# Mutating a minibinder against bacterial phospholipase D

The target was a bacterial phospholipase D: MLSFLSDRNTPSASQTETPPPKWQVYFSPRGGATSAKVQALNNAKSTVLVQAYSFTSHPIADALVRAHRRGVEVQAILDRSKRTQKYNTADMLVRVGIPVLIDASHAIAHNKVMIIDNDVGVTGSFNFTKAVEERNAENLLIIRNKQITALYVGNWRLDKDHSSPFYPQALR

The starting binder was: DEEILKIYLVYFKQKSIDKNGNEILVDVYIVQRIIRGKKGAYIKNYFKVITPSGEIKEGENTVYLRKPLNQ

The two are predicted to dock like this:
């Protein structure tokens, strides 16, 4: 808890938030998973690392762009099979200066992970797609644990090492 | 065969929204296993969420860690 409460009788000065819980679980559809991801991204301060199989979610892409514009270092890895996916957001991200990489080295590269500020891991059965947000029954786990997120970061860096930059294609 | 390196048992209450839009408090149970396999380690999570009315939702997810944990 911050010390704001000791002399904060005005409405704006008295709002002290509880620390976010170390674990959160969400389900789709309409279980708040997309809102939780957007909220976590809006709170990013230093880094966001993304590993996605499919990425067509505009709310998530918009949140990444906002983080990038705040000065947060954002990087994303996508699966090779989705490099040319219709409606993917990779072109949008690259055009605003967010590095997007294609991982072609793993037959089962199905991780769906965001790591925020090296201490918040966001994972689940979720692809980052509009269909998951609206129709699919999926789950999301948010973990605020430095030891577990260090494992996610380590794996993300290994996959980056054999990934190649995404370049927008002229015609689709 | 695969080897379970660690098991975490986690319980907490979480705010959620029911089908009518009402804020409710659900019980959440998680079993997290860190597993070493032949092709690398992975983390498998199993969830059970119980609403005040007794409705149960279950799920699982897996995160692959291409490199084995230190052993």
């Amino acid at each position: 808890m911050l010390s704001f409460l000791s002399d904060r009788n005005t409405p704006s000065a008295s709002q002290t938030e509880t620390p976010p819980p170390k674990w959160q679980v969400y389900f789709s559809p309409r279980g708040g998973a997309t809102s939780a991801k957007v909220q976590a991204l809006n709170n990013a301060k230093s880094t966001v690392l993304v590993q996605a199989y499919s990425f067509t979610s505009h709310p998530i892409a918009d949140a990444l762009v906002r983080a990038h514009r705040r000065g947060v270092e954002v990087q994303a890895i996508l699966d090779r099979s989705k490099r040319t996916q219709k409606y993917n957001t990779a072109d949008m991200l690259v055009r605003v200066g967010i590095p997007v990489l294609i991982d072609a080295s793993h037959a089962i590269a199905h991780n769906k992970v965001m790591i925020i500020d090296n201490d918040v891991g966001v994972t689940g059965s979720f692809n980052f797609t509009k269909a998951v947000e609206e129709r699919n029954a999926e789950n999301l786990l948010i973990i605020r644990n430095k030891q577990i997120t260090a494992l996610y970061v380590g794996n993300w860096r290994l996959d980056k090492d054999h990934s190649s930059p995404f370049y927008p294609q002229a015609l689709r | 065969d695969e080897e379970i390196l660690k098991i975490y048992l986690v319980y907490f209450k979480q705010k959620s929204i029911d089908k009518n839009g009402n804020e409710i408090l659900v019980d959440v149970y998680i079993v997290q296993r860190i597993i070493r396999g032949k092709k690398g380690a992975y983390i498998k999570n199993y969830f059970k969420v119980i609403t005040p009315s007794g409705e149960i939702k279950e799920g699982e997810n897996t995160v692959y860690l291409r490199k084995p944990l230190n052993q």

Binding was never measured; every structure and effect described here is a computational prediction.

1. The first candidate carried p.Tyr8Phe, at a position in the binder's first strand that had no stable contact with the target. In this binder, the mutation was not predicted to alter binding. Phe8 found no partner either, so the missing hydroxyl probably mattered little. The starting binder remained the working design.

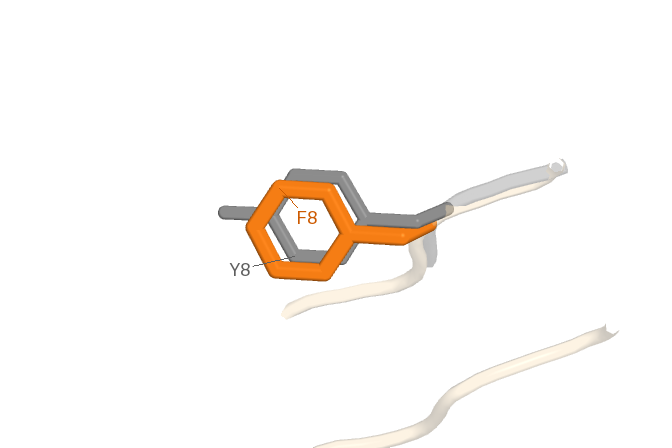
The binder's p.Tyr8Phe, with no target residue near enough to draw; in close-ups the old side chain is gray, the new one orange and target residues blue. The close-ups each come from a single predicted structure, whose polar contacts are dashed; the text follows the consensus of the predictions, so the two can differ.

2. The mutation p.Gln14Ala shortened a first-strand side chain that lay against the target's Gln24 and Val25 and hydrogen-bonded to the Val25 backbone. The variant was expected to bind far less tightly than the working design, and was dropped. It could not be placed reliably on the target. Alanine has no polar group to offer an exposed strand backbone, which suggested that the glutamine had served as an anchor.

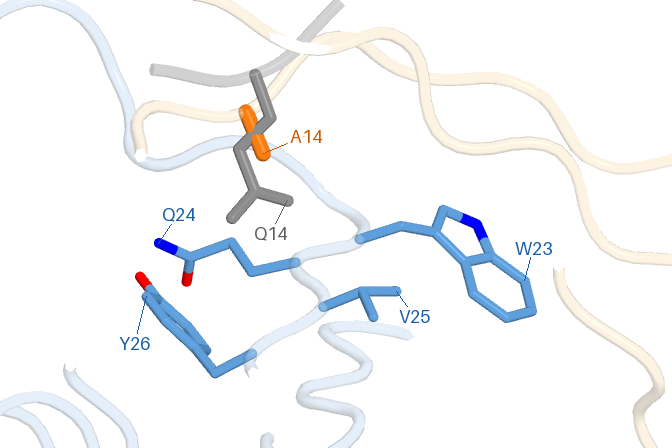
The p.Gln14Ala variant laid onto the earlier pose, beside target Trp23, Gln24, Val25 and Tyr26.

3. This candidate combined p.Gln14Val, at the same hydrogen-bonding position, with p.Glu58Trp and p.Gly59Glu in the fourth strand. Glu58 had only grazed the target's Phe27, and Gly59 its Asn139. According to the model, the trio sharply decreased binding, and it was discarded. No dependable pose emerged. Valine, like alanine, lacks a hydrogen-bonding side chain, which might have been explanation enough, although the other mutations could have contributed.

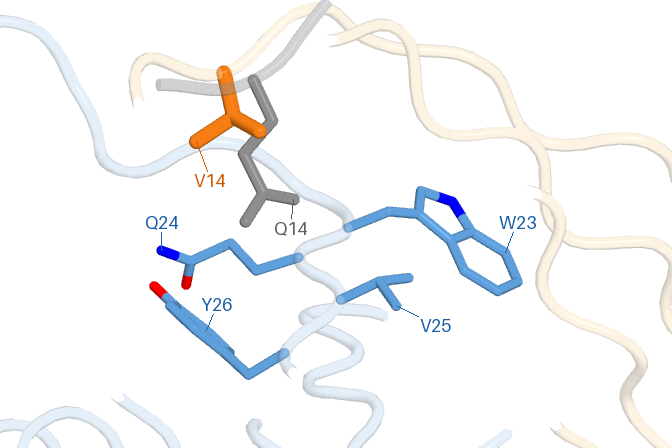
The p.Gln14Val side chain laid onto the earlier pose, near target Trp23 through Tyr26.

4. Next came p.Phe47Asn in the third strand, where the binder's ring rested on the target's Val25, Asn139 and Leu141. Here the mutation was predicted to reduce binding greatly, and the working design stayed unchanged. The variant's position on the target was uncertain. A polar amide was probably a poor partner for valine and leucine, since burying it would cost its hydrogen bonds to water.

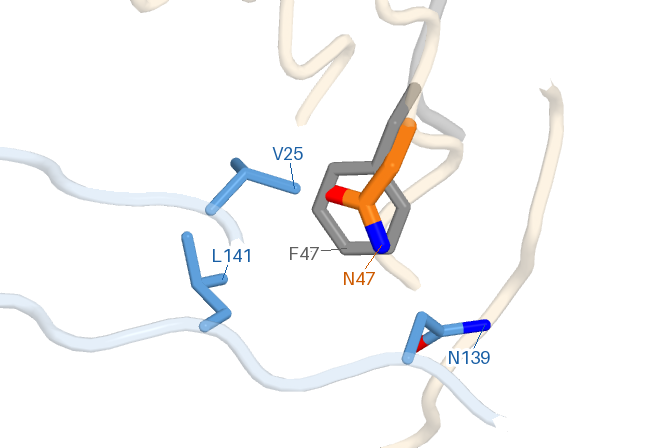
The p.Phe47Asn variant laid onto the earlier pose, with target Val25, Asn139 and Leu141.

5. The mutation p.Gln32Leu replaced a second-strand residue that only brushed the target's Trp23, Ile143 and Ile148. The variant was expected to bind more tightly, and it became the working design. Leu32 nestled against Trp23 and Ile148, while the binder's Tyr8 reached Trp23 and its Ile34 reached target Leu151. Gln14 stopped packing against Val25 but kept its hydrogen bond. Leucine likely suited this greasy patch better than a polar side chain of similar size.

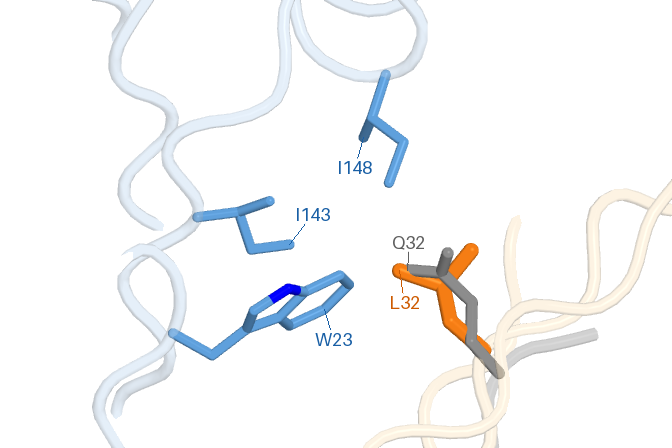
The binder's p.Gln32Leu among target Trp23, Ile143 and Ile148.

6. This candidate carried p.Gln14Arg, p.Tyr64Phe and p.Leu65His. Gln14 had bonded to the target's Val25 backbone, the backbone of Tyr64 to target Asn111 and Asn155, and Leu65 had leaned on target Leu151. The model indicated a steep decrease in binding, so the set was rejected. No pose could be trusted. Arginine may have been too long to replace glutamine, and histidine too polar for Leu151, but their effects could not be separated. Phenylalanine could in principle have kept the backbone bonds.

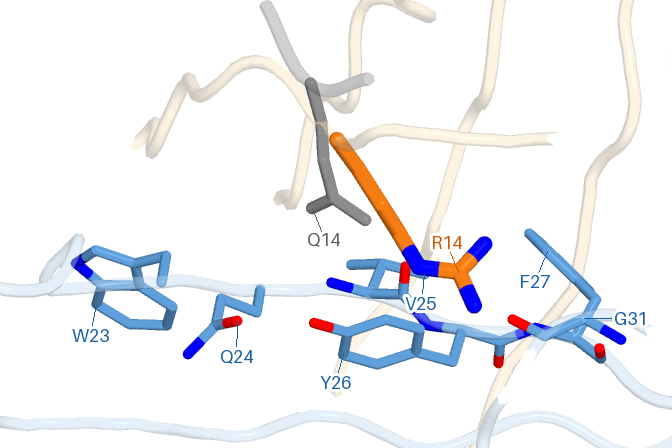
The p.Gln14Arg side chain laid onto the earlier pose, near target Trp23 through Phe27 and Gly31.

7. The mutations p.Val10Tyr, p.Phe12Leu and p.Asn61Met came together. Val10 and Phe12 both sat on the target's Trp23, with Phe12 also touching Gln24, while Asn61 lay against target Gly124 and hydrogen-bonded to Asn139. In this binder, they were predicted to reduce binding severely, and none was kept. Tyr10 and Leu12 still met Trp23, but the Gln24 contact went and the binder's Tyr8 lost Trp23. Met61 spread across target Thr123, Gly124, Asn139 and Leu141 without the hydrogen bond. That missing bond or crowding around Trp23 could have outweighed the extra packing.

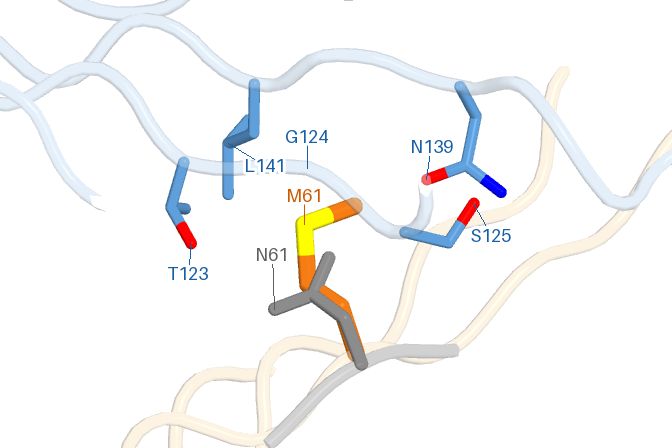
The binder's p.Asn61Met beside target Thr123, Gly124, Ser125, Asn139 and Leu141.

8. The mutation p.Phe47Val revisited the third-strand ring, which now touched the target's Val25, Phe27 and Asn139. The variant was expected to bind more tightly than the working design, and took its place. Val47 held on to Val25 and Phe27, the pose shifted, and the binder's Ile30 gained contact with target Leu141. Set beside the asparagine result, this suggested that the position needed nonpolar character more than bulk. Valine also favors strands, and its smaller size may have let the binder settle better.

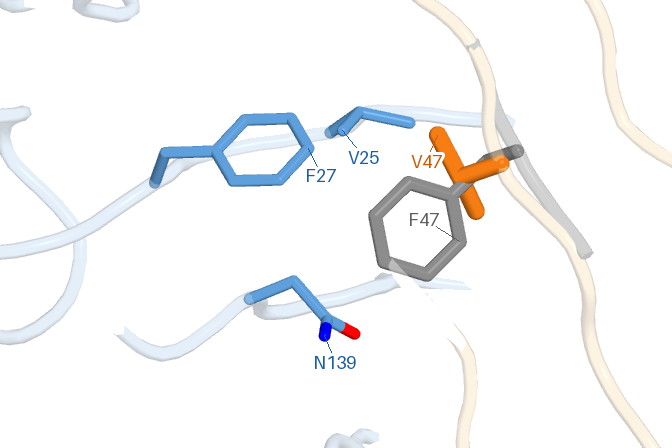
The binder's p.Phe47Val with target Val25, Phe27 and Asn139.

9. This candidate joined p.Phe12Leu, p.Lys15Leu and p.Leu32Met. Phe12 had contacted the target's Trp23 and Gln24, Lys15 had skimmed its Asp7, and Leu32 had pressed on its Trp23 and Ile148. According to the model, binding was essentially unaffected, so the working design stood. Met32 kept leucine's partners, Leu12 kept only Trp23, and Leu15 had no lasting contact. As the pose moved, gains at target Gln24, Val25 and Asn139 may have offset losses at Leu151. Leu12 being tolerated here made it a less likely cause of the drop in candidate 7.

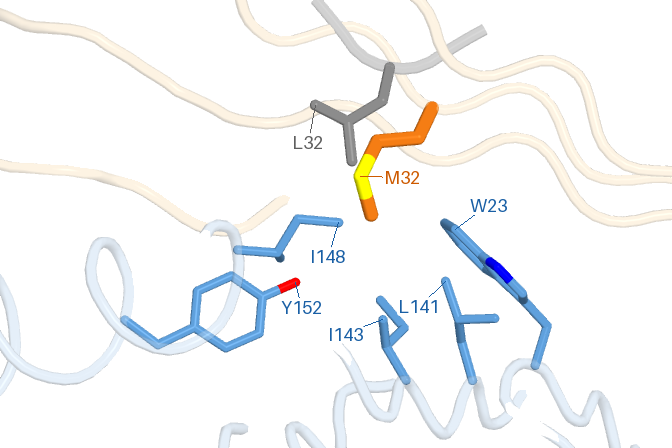
The binder's p.Leu32Met near target Trp23, Leu141, Ile143, Ile148 and Tyr152.

10. The mutation p.Ile17Tyr changed a first-strand residue that made only glancing contact with the target's Phe4. It was not predicted to alter binding, and was not carried forward. The pose shifted, but Tyr17 found no consistent partner, probably because the position lay outside the main interface.

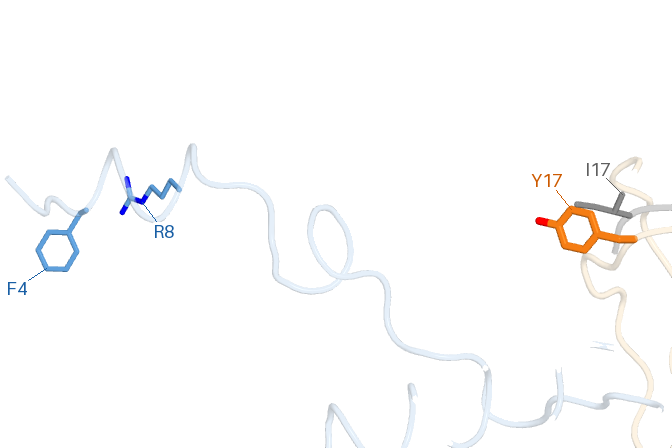
The binder's p.Ile17Tyr with target Phe4 and Arg8.

11. Here p.Tyr8Phe returned alongside p.Ser16Glu and p.Asn45His. Tyr8 by now rested on the target's Ile148, Ser16 hydrogen-bonded to the backbone of its Phe4, and Asn45 touched its Leu141. The variant was expected to bind more tightly, and all three mutations entered the working design. In a shifted pose, Phe8 packed against target Trp23, Asn145 and Ile148. His45 kept Leu141 and added a hydrogen bond to Asn139, while Glu16 let go of the target. The binder's Lys6 also gained packing against Gln147 and Val47 against Asn139, though Ile30 lost Leu141. Both Phe8 and His45 plausibly helped, but neither could be credited alone; p.Tyr8Phe had been neutral by itself in the starting binder.

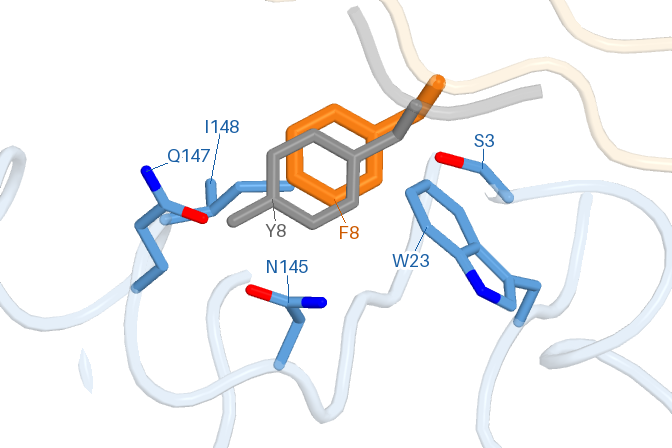
The binder's p.Tyr8Phe near target Trp23, Asn145, Gln147 and Ile148.

12. This candidate carried p.Phe12His, p.Glu58Tyr and p.Leu69Met. Phe12 had lain on the target's Trp23 and Gln24, Glu58 had brushed its Phe27, Asn136 and Ala137, and Leu69, in a loop, had no regular partner. The model left binding about where it was, and the mutations were set aside. His12 traded packing for a hydrogen bond to the Trp23 backbone, perhaps an even exchange. Tyr58 merely grazed Phe27, and Met69 reached target His162 without evident overall benefit.

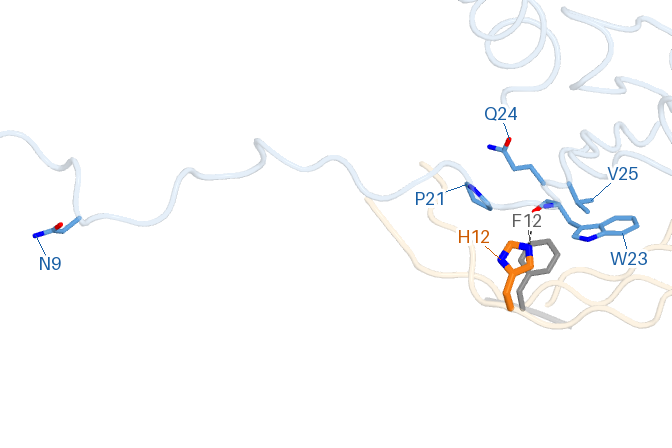
The binder's p.Phe12His beside target Trp23, Gln24 and Val25.

13. The mutations p.Val10Trp, p.Glu60Gln and p.Asn61Thr were tried together. Val10 sat on the target's Trp23, and the Glu60 backbone bonded to target Asn139. Asn61 now hydrogen-bonded to target Thr123 and the Gly124 backbone. In this binder, the combination was predicted to reduce binding substantially, and it was dropped. Trp10 still touched Trp23, but Gln60 lost the Asn139 bond, and Thr61 bonded to the Ser125 backbone in place of asparagine's partners. The binder's Phe8 and Val47 also lost contacts with Asn145 and Asn139, respectively. Like candidate 7, this one enlarged Val10 and replaced Asn61, so either change might have been responsible.

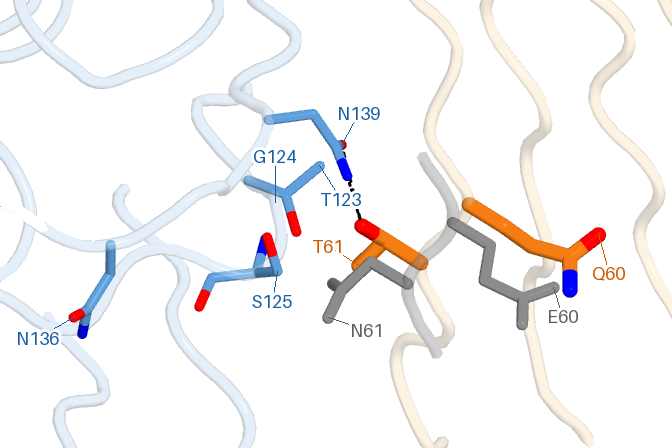
The binder's p.Asn61Thr and p.Glu60Gln near target Thr123, Gly124, Ser125, Asn136 and Asn139.

14. The mutation p.Glu58Thr tested the residue that skirted the target's Phe27, Asn136 and Ala137. The variant was expected to bind about as well as the working design, which was retained. Thr58 made only faint contact with Phe27, as tyrosine had, suggesting that neither charge nor size mattered much at this edge.

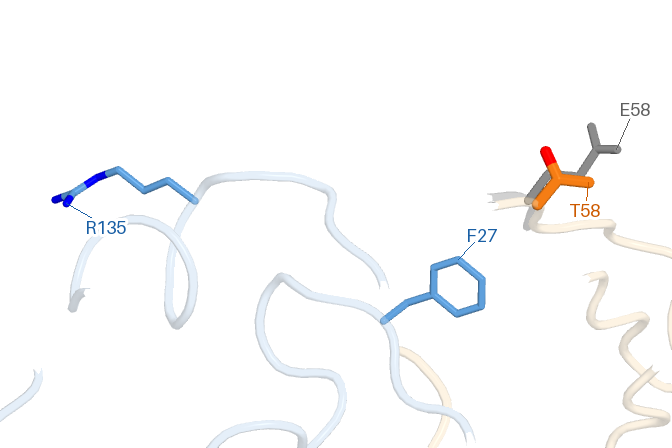
The binder's p.Glu58Thr with target Phe27 and Arg135.

15. This candidate combined p.Asp18Ser, p.Glu60Ala and p.Arg66Lys. Asp18 had no persistent contact, while the backbones of Glu60 and Arg66 bonded to the target's Asn139 and Asn155, respectively. According to the model, binding was essentially unchanged, and the working design stayed. Ser18 remained uninvolved, and Lys66 only brushed Asn155. Ala60 preserved the Asn139 bond, which evidently did not need a glutamate side chain.

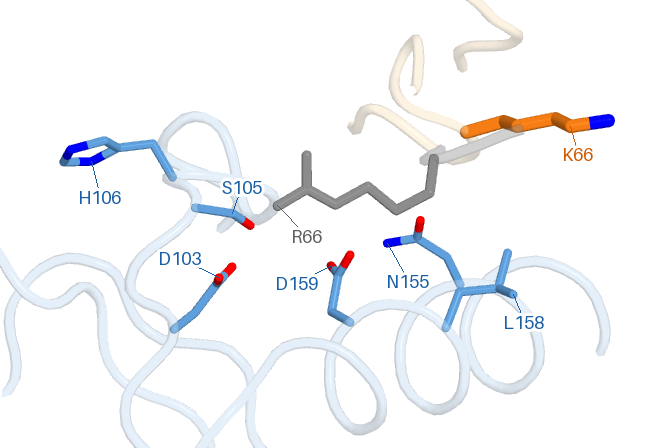
The binder's p.Arg66Lys near target His106, Asn155, Leu158 and Asp159.

The best design was candidate 11, carrying p.Tyr8Phe, p.Ser16Glu, p.Gln32Leu, p.Asn45His and p.Phe47Val. It had a confidently modelled interface and was predicted to bind far better than the starting binder.

Its sequence was: DEEILKIFLVYFKQKEIDKNGNEILVDVYIVLRIIRGKKGAYIKHYVKVITPSGEIKEGENTVYLRKPLNQ

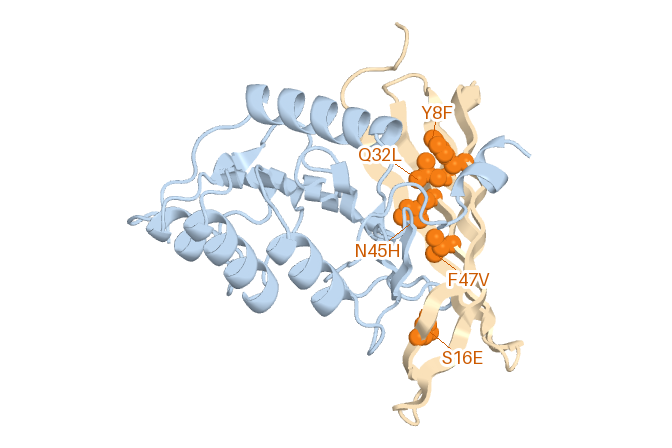
The final complex, with the target pale blue, the binder pale orange and side chains that differ from the start as orange spheres.

The predictions favored a binder sheet that covered the target's hydrophobic surface with well-fitted nonpolar side chains. Binder Phe8, Val10, Phe12, Ile30 and Leu32 gathered around target Trp23, with Phe8 and Leu32 also covering Ile148. Position 32 did better with leucine than glutamine and appeared to tolerate methionine. Against target Val25 and Phe27, position 47 favored compact valine over phenylalanine, while asparagine fared badly. Binder Ile34, Ile43, Val63 and Leu65 covered the region around target Leu151 and Tyr152, though none was tested alone.

The predictions also favored keeping specific polar contacts. The clearest was binder Gln14 to the target's Val25 backbone, since every candidate that replaced it fared far worse. Less well isolated were binder Asn61 to target Thr123 and Gly124, His45 to Asn139, and the backbone bonds from positions 60 and 64. The changes to avoid were replacing Gln14, putting asparagine at 47 and, more tentatively, replacing Asn61 or placing a large aromatic at 10. Peripheral positions such as 17, 18 and 58 offered little predicted gain.